The target is the ribosomal silencing factor RsfS from an unclassified Candidatus Omnitrophota bacterium.

Target sequence: MKAQQKIDLICKAAYGKKAEEIVIMEMNGRSSFCDCFILMSAPSTVRVRAIVDFIGESMKKKGLSLKHREGYAECTWVLLDYGEVVVHVFHHPTRLFYALENLWGDAPKRNFIK

Starting antibody, heavy chain (H:) and light chain (L:), each numbered sequentially: VH: EVQLLESGGGLVQPGGSLRLSCAASGFTVSDSNMAWVRQAPGKGLEWVSLLKSYIDATYYADSVKGRFTISRDNSKNTLFLQMNRLRVEDTAVYFCVRLDQDYPFLFVLWGRGTLVTVSS VL: DIQMTQSPSTLSASVGDRVTMTCRASQTVENVLAWYQQKPGKAPKLLIYQASNLYSGIPSRFSGSGSGTEFTLTISSLQPDDVATYYCQQRLYTPTFGLGTKVEIK

Here is the predicted structure of the unmutated complex.
Amino acid sequence: MKAQQKIDLICKAAYGKKAEEIVIMEMNGRSSFCDCFILMSAPSTVRVRAIVDFIGESMKKKGLSLKHREGYAECTWVLLDYGEVVVHVFHHPTRLFYALENLWGDAPKRNFIK
Amino acid sequence: EVQLLESGGGLVQPGGSLRLSCAASGFTVSDSNMAWVRQAPGKGLEWVSLLKSYIDATYYADSVKGRFTISRDNSKNTLFLQMNRLRVEDTAVYFCVRLDQDYPFLFVLWGRGTLVTVSS
Amino acid sequence: DIQMTQSPSTLSASVGDRVTMTCRASQTVENVLAWYQQKPGKAPKLLIYQASNLYSGIPSRFSGSGSGTEFTLTISSLQPDDVATYYCQQRLYTPTFGLGTKVEIK
């Protein structure tokens, strides 16, 4: 499955679970292990967990395995590694602090369009 | 047997530089989120720097941004803090800290600390 | 940055006393708060995370409570080994610590 097809599946699943501020960052050489970050946020850790779980279900149904997951127990920042695409699901305040868009401020960014 | 051991502290003049090392044993530094936390003599604790290892992202407190650099050498299982343009207010015991994987900024393992004194 | 205010700054009690100390955040940190113990000359040690969860290996006489902006750490029966300074830490934002409560035996 191509990277764009993974991005579309992940964003659609996240949007369906009311993820907010879905941003796709093109990493291309700015990160050593992926082509793209997908950033999103939610107003509560409960919603973060629901988003993460549904992304996982949707990817599993397409036969796509998760390589790494981090932060799931607290759900203030959950990292999901799907190879060329790494997903970051944040509780709102946590997103503001870590500010991944700023760390790679020169990376091309686009909003998910429904 | 899981341990963190800091070294490289000492006396330095304002404007000088110092590099702290933190040797890890019993776990792999590249698999863990790591941080530096400092404590000025007789004072409270202040977070200094974070390395989010999986994505190789680094973060700094505003008081040290642009002056300090966190890094690691995976072949030596060692974390570093490069400190440049040191100020008197940087005087502190510096702790190397391992974070919990699932609880951001939860400091689960601390080294013994190394003293940095910045004095003219 | 989120300011963490601890009170009292120093607390003296007898062995066996119930000891309570407080930590106040300048804005809500939900339950994303930790407590650490630091004995003289030693590194801090994690006691409590997520406001009320006891970390592995910590004696059950330690407990934490609260959410939002107000938090408490309680030692149900003070022991000589509990002489230390106790720090609260919020972890929801840029991590910040209180200035500590020093616990002494009188």

Every structure here, and every effect on binding, is computed rather than measured in an experiment.

The first variant carries two swaps: H:isoleucine 55 to methionine and L:threonine 94 to glutamine. In the starting design, the incumbent to beat, H:Ile55 sits among the target's Phe33, Phe37, Trp77 and His88, while L:Thr94 rests on the target's Phe97. In this model, the pair appears to leave the binder far worse at binding the target, so the incumbent stays. The variant has no reliable modelled pose, so its new contacts can't be read. Methionine is still hydrophobic, so if H:55 is to blame, the likelier problem is its longer, differently shaped side chain.

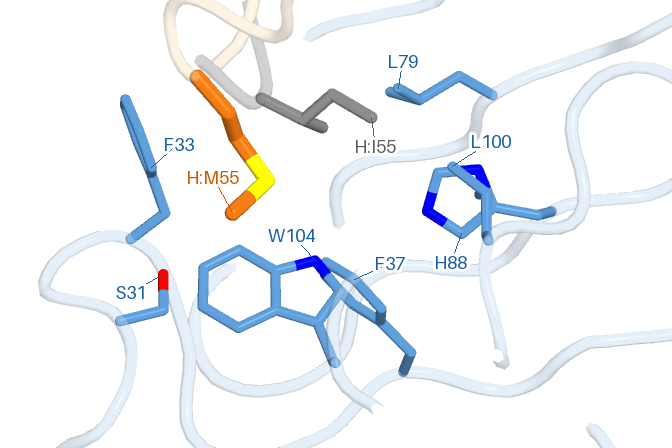
Close-up of H:isoleucine 55 to methionine, with the old side chain in gray, the new one in orange and target residues, including Phe33, Phe37 and His88, in blue. The close-ups each come from a single predicted structure, whose polar contacts are dashed; the text goes by what most predictions agree on, which may be fewer bonds.

Next come three swaps on the same incumbent: H:tyrosine 59 to phenylalanine, H:phenylalanine 105 to tyrosine and L:threonine 94 to tyrosine. H:Tyr59 lies against the target's Tyr98, Leu100 and Leu103; H:Phe105 also meets Tyr98, and L:Thr94 meets Phe97. This variant is predicted to bind about as strongly as the incumbent, which is kept. H:Phe59 holds all its old neighbors and adds the target's Trp77, while the other two positions keep their partners. It seems that an aromatic ring is what H:59 mainly supplies, with the hydroxyl mattering little, though small effects could be cancelling out.

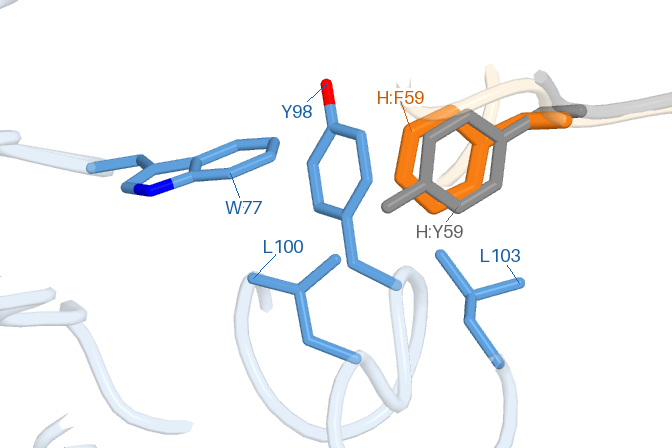
Close-up of H:tyrosine 59 to phenylalanine, with the target's Trp77, Tyr98, Leu100 and Leu103.

The same position is then tried with a charge. The swaps are H:tyrosine 59 to arginine, H:proline 104 to arginine and L:arginine 91 to leucine. H:Pro104 only grazes the target's Glu74, Thr76 and Tyr98, and L:Arg91 forms a salt bridge with Glu74. Predicted binding of the target after these swaps deteriorates severely, and the incumbent remains. No dependable pose emerges to show why. One plausible cause is the placing of a charged arginine at H:59, among the target's leucines and Tyr98, but the three swaps can't be separated.

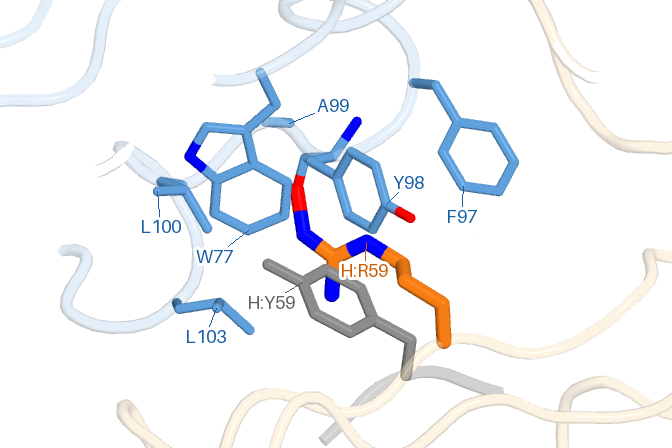
Close-up of H:tyrosine 59 to arginine, with target residues including Trp77, Tyr98, Leu100 and Leu103.

Another variant combines H:serine 32 to asparagine, H:tyrosine 54 to arginine and H:valine 108 to glutamate. H:Tyr54 touches the target's Phe33, His68, Leu79 and Asp81, and hydrogen-bonds to Asp81; H:Ser32 and H:Val108 have no lasting contact with the target. If the incumbent is edited this way, it is predicted to bind the target about as strongly, so nothing is carried forward. H:Arg54 now contacts and hydrogen-bonds to His68 alone. Nearby, H:Gln101 gains hydrogen bonds to the backbone of Arg69 and Gly71, while H:Asp102 loses its hydrogen bond to the backbone of Tyr72. These gains and losses may roughly balance.

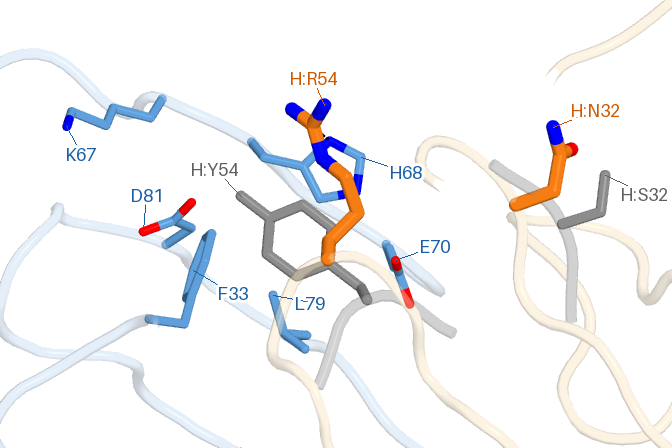
Close-up of H:tyrosine 54 to arginine and H:serine 32 to asparagine, with target residues including Phe33, His68, Leu79 and Asp81.

Three more swaps follow: H:leucine 50 to histidine, H:alanine 57 to lysine and L:threonine 94 to glutamine. H:Leu50 brushes the target's Tyr98, H:Ala57 brushes Leu103 and Trp104, and L:Thr94 rests on Phe97. Here is the call for this trio: predicted binding is sharply down, and the incumbent stands. Again there is no pose firm enough to interpret. L:Gln94 has now appeared in two poor variants, which may point to a bad match with Phe97, but it had company both times.

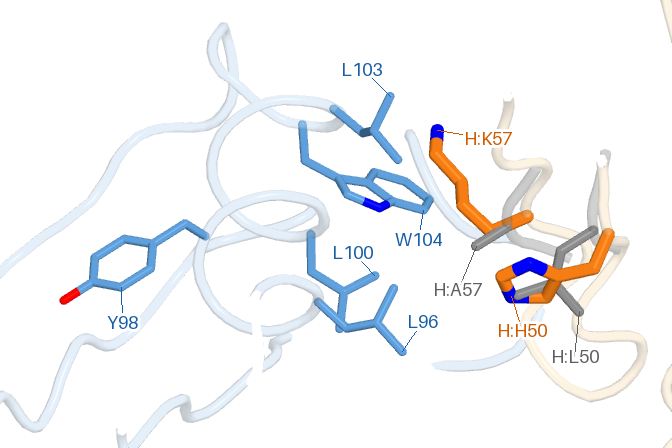
Close-up of H:alanine 57 to lysine and H:leucine 50 to histidine, with target residues including Tyr98, Leu103 and Trp104.

H:tyrosine 54 to arginine returns, now with H:lysine 52 to methionine and H:aspartate 102 to glutamate. H:Lys52 forms a salt bridge with the target's Glu70 and lies on Trp77; H:Asp102 hydrogen-bonds to the backbone of Gly71 and Tyr72. Here the three swaps raise predicted binding by a wide margin, and this variant becomes the new incumbent. H:Met52 gives up the salt bridge but keeps Trp77. H:Arg54 reaches His68 and Leu79 and forms a salt bridge with Asp81, and H:Glu102 hydrogen-bonds to the backbone of Tyr72 and Ala73. The charge pairing with Asp81 may contribute, yet arginine 54 brought no gain in its earlier company, so the credit belongs to the set.

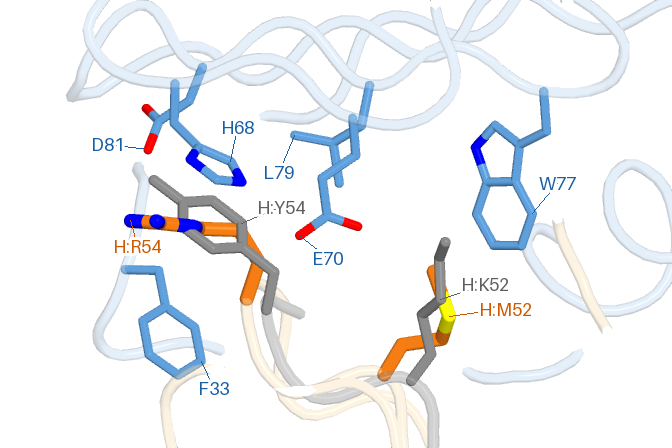
Close-up of H:tyrosine 54 to arginine and H:lysine 52 to methionine, with target residues including His68, Glu70, Trp77 and Asp81.

On this new incumbent, the swaps are H:isoleucine 55 to valine and L:leucine 92 to phenylalanine. H:Ile55 now contacts the target's Phe37, Trp77 and His88, and L:Leu92 contacts Pro93. In this model, the two swaps appear to leave the binder far worse at binding the target, and the incumbent is retained. H:Val55 loses His88, L:Phe92 moves from Pro93 to His91, and L:Glu30 loses its hydrogen bond to His91. Valine is smaller than isoleucine and may fill the hydrophobic site less well, though L:Phe92 could equally be at fault.

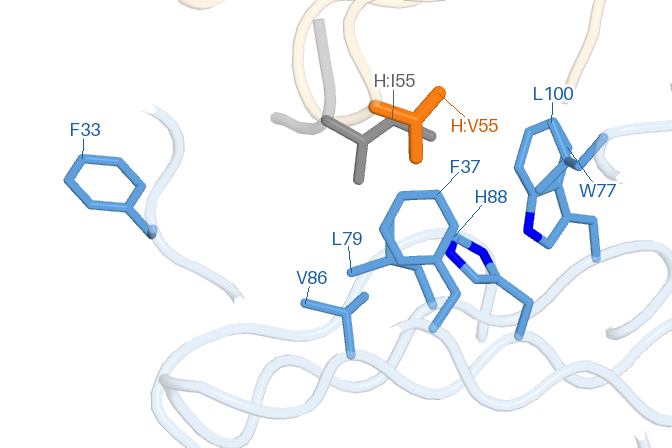
Close-up of H:isoleucine 55 to valine, with target residues including Phe37, Trp77 and His88.

The next pair is H:arginine 54 to serine and H:glutamate 102 to leucine. In the incumbent, H:Arg54 pairs with the target's Asp81 and hydrogen-bonds to His68, while H:Glu102 hydrogen-bonds to the backbone of Tyr72 and Ala73. The variant's predicted binding is much weaker, and the incumbent holds. The model settles on no clear pose. Both swaps remove a charged side chain that was making polar contacts, which is a reasonable guess at the cause.

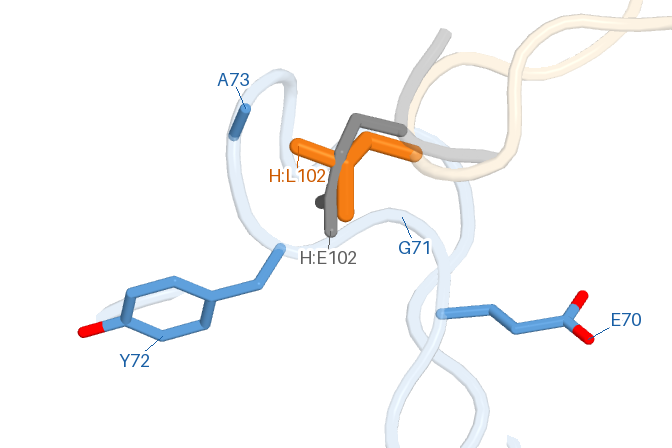
Close-up of H:glutamate 102 to leucine, with the variant laid onto the earlier design's pose, beside the target's Glu70, Gly71, Tyr72 and Ala73.

Now H:tyrosine 103 goes to asparagine and L:glutamate 30 to lysine. H:Tyr103 lies over the target's Ala73 and Glu74; L:Glu30 touches and hydrogen-bonds to His91. Predicted binding of the target after this pair deteriorates greatly, leaving the incumbent in place. H:Asn103 keeps Glu74 but loses Ala73, whereas L:Lys30 still touches and hydrogen-bonds to His91. The missing aromatic ring at H:103 may matter, but these modest contact changes don't account for so large a drop.

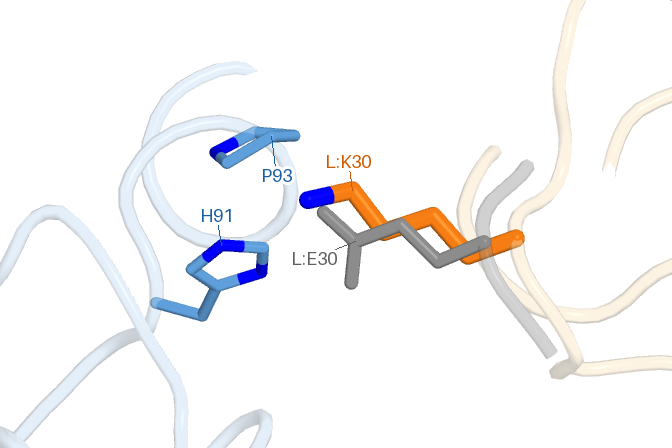
Close-up of L:glutamate 30 to lysine, with the target's His91 and Pro93.

Another pair joins H:proline 104 to serine with L:glutamate 30 to proline. H:Pro104 has only slight contact with the target's Glu74 and Thr76, while L:Glu30 holds His91 as before. If the incumbent is edited this way, it is predicted to bind the target far less strongly, so it goes unchanged. The modelled pose is too uncertain to read. Proline can't replace the hydrogen bond from glutamate's side chain to His91, which may be part of the loss.

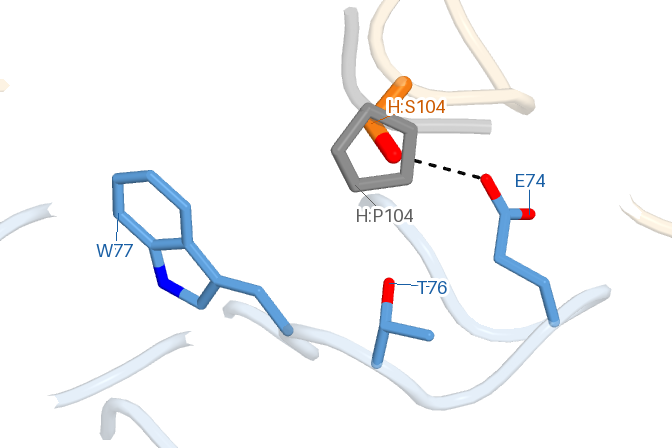
Close-up of H:proline 104 to serine, with the target's Glu74, Thr76 and Trp77.

H:tyrosine 103 to tryptophan is paired with L:glutamate 30 to glycine. The old residues are those just described: H:Tyr103 on the target's Ala73 and Glu74, L:Glu30 on His91. Here is the call for this pair: predicted binding is steeply down, and the incumbent stays. H:Trp103 keeps both neighbors, but L:Gly30 has no lasting contact. The pose shifts, and the salt bridge between H:Arg54 and Asp81 disappears, as does the hydrogen bond between L:Gln50 and Glu74. Glycine has no side chain with which to hold His91, a likely weakness, although the bulkier tryptophan may also disturb the fit.

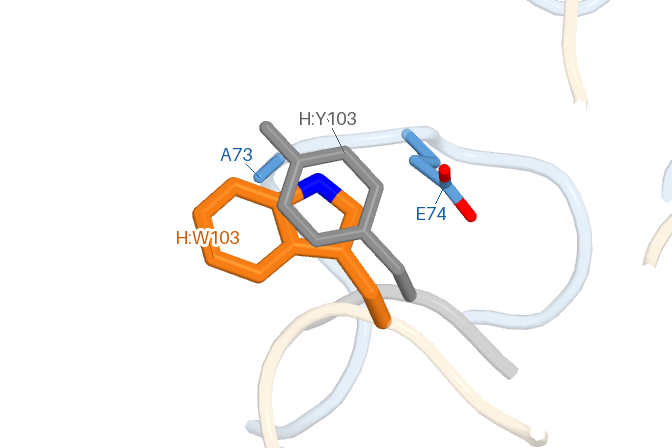
Close-up of H:tyrosine 103 to tryptophan, with the target's Ala73 and Glu74.

The following variant has H:alanine 57 to glutamate and L:arginine 91 to lysine. H:Ala57 barely meets the target's Leu103 and Trp104, and L:Arg91 forms a salt bridge with Glu74. Here the two swaps raise predicted binding, plainly though not hugely, and the variant becomes the incumbent. H:Glu57 now contacts Phe37 and Trp104 and hydrogen-bonds to Trp104, while L:Lys91 preserves the salt bridge. H:Ile55 also settles against Leu79 and Val86, giving up His88. The new contacts at H:57 are the most visible gain and may explain the improvement, but the swaps were not tested apart.

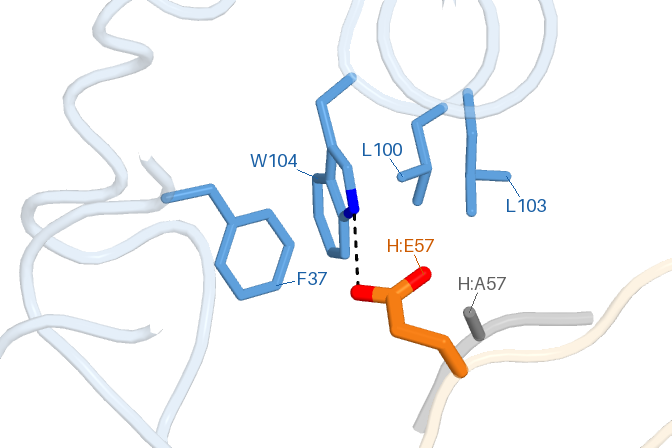
Close-up of H:alanine 57 to glutamate, with the target's Phe37, Leu100, Leu103 and Trp104.

From this incumbent, the swaps are H:arginine 54 to threonine, H:glutamine 101 to aspartate and L:valine 32 to leucine. H:Arg54 contacts the target's Phe33 and His68 and pairs with Asp81. H:Gln101 lies on Glu70 and hydrogen-bonds to the backbone of Arg69, and L:Val32 rests on Thr76. In this model, the trio appears to leave the binder far worse at binding the target, and the incumbent is kept. No pose can be trusted here. Aspartate at H:101 would put a negative charge near Glu70, also negative, which is one possible reason.

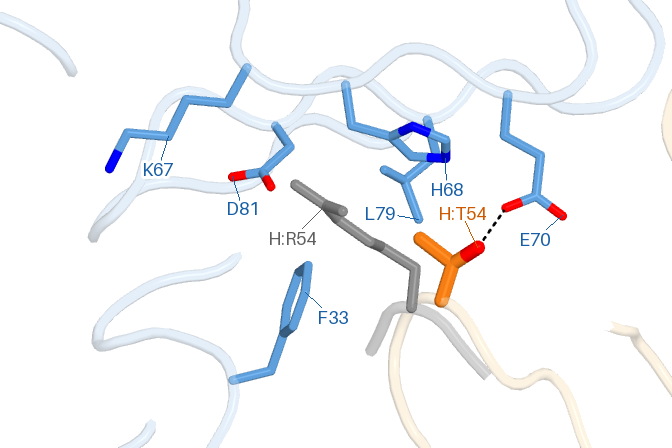
Close-up of H:arginine 54 to threonine, with target residues including Phe33, His68 and Asp81.

Three further swaps are H:threonine 58 to histidine, L:glutamate 30 to aspartate and L:tyrosine 93 to leucine. H:Thr58 skims the target's Leu103, L:Glu30 hydrogen-bonds to His91, and L:Tyr93 sits on Pro93. This variant's predicted binding is weaker, a plain loss rather than a collapse, and the incumbent continues. H:His58 and L:Leu93 keep their old neighbors, but L:Asp30 loses the hydrogen bond and scarcely meets His91. Aspartate has glutamate's charge on a shorter side chain, so reach may be the problem.

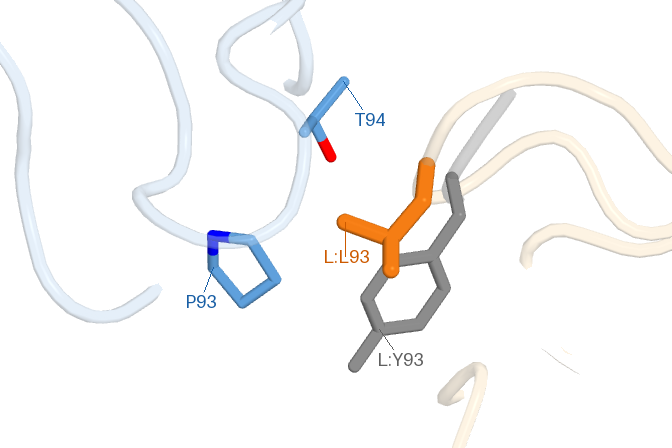
Close-up of L:tyrosine 93 to leucine, with the target's Pro93 and Thr94.

H:arginine 54 to serine comes back, this time with H:glutamate 102 to tryptophan. H:Arg54 still pairs with the target's Asp81, and H:Glu102 hydrogen-bonds to the backbone of Tyr72 and Ala73. Predicted binding of the target after these swaps deteriorates drastically, so the incumbent survives. The modelled binder moves to another part of the target: H:Ser54 meets Gln5 and Asp8, and H:Trp102 meets Ile7, Glu26 and Arg110. Losing two charged side chains with well-matched partners may leave little to hold the original pose.

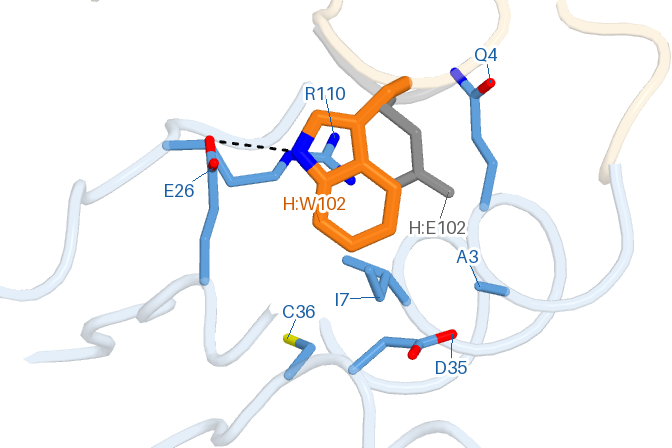
Close-up of H:glutamate 102 to tryptophan, with the old binder laid onto the new pose, beside target residues including Ile7, Glu26 and Arg110.

Three swaps now fall close together: H:methionine 52 to serine, H:arginine 54 to tyrosine and H:glutamate 57 to serine. H:Met52 covers the target's Trp77, H:Arg54 pairs with Asp81, and H:Glu57 contacts Phe37 and hydrogen-bonds to Trp104. If the incumbent is edited this way, it is predicted to bind the target far less strongly, and it is not replaced. The variant yields no convincing pose. Small, polar serine offers Trp77 much less hydrophobic surface than methionine, which may contribute, but the three effects can't be told apart.

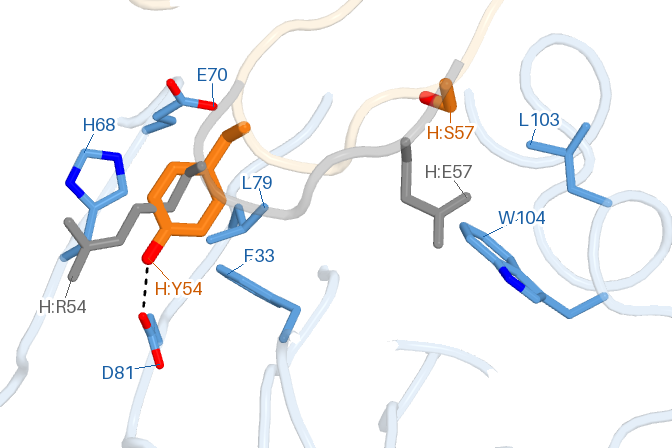
Close-up of H:arginine 54 to tyrosine and H:glutamate 57 to serine, with target residues including His68, Asp81, Leu103 and Trp104.

The overall best is therefore the incumbent with five swaps from the start: H:Met52, H:Arg54, H:Glu57, H:Glu102 and L:Lys91. Its predicted binding is far better than the starting design's.

Final design, heavy chain then light chain: VH: EVQLLESGGGLVQPGGSLRLSCAASGFTVSDSNMAWVRQAPGKGLEWVSLLMSRIDETYYADSVKGRFTISRDNSKNTLFLQMNRLRVEDTAVYFCVRLDQEYPFLFVLWGRGTLVTVSS VL: DIQMTQSPSTLSASVGDRVTMTCRASQTVENVLAWYQQKPGKAPKLLIYQASNLYSGIPSRFSGSGSGTEFTLTISSLQPDDVATYYCQQKLYTPTFGLGTKVEIK

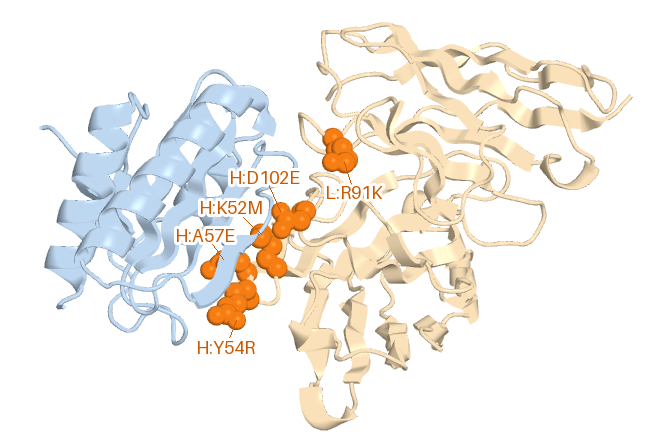
The whole final complex, with the target in pale blue, the binder in pale orange and the side chains that differ from the start as orange spheres.

What do the predictions favor against this target? First, a hydrophobic center. H:52 favors methionine over Trp77, and H:55 favors isoleucine among Phe33, Leu79 and Val86; methionine and valine at H:55 both appeared in much poorer variants. H:59 wants an aromatic ring near Trp77, Leu96 and Leu100: phenylalanine was tolerated, while arginine appeared in a failure.

Around that center, polar side chains need matching partners. Arginine at H:54 suits Asp81 and His68, but its benefit seems to depend on its neighbors. Glutamate at H:57 suits Trp104, whereas lysine and serine there came with large losses. Glutamate at H:102 reaches the backbone of Tyr72 and Ala73; leucine and tryptophan fared badly, though always alongside the loss of H:Arg54. Glutamine is the safer choice at H:101, beside Glu70.

On the light chain, position 91 favors a positive charge facing Glu74, and position 30 favors glutamate facing His91. Four replacements at L:30 all accompanied losses, even lysine, which kept the contact. Tyrosine at H:103 also looks worth keeping, but both of its replacements were tested together with changes at L:30.

The predictions advise against small polar residues in place of H:Met52 or H:Arg54, charge at H:59, and glutamine at L:94. Since most swaps were tested in groups, these are leads to test one at a time, not settled rules.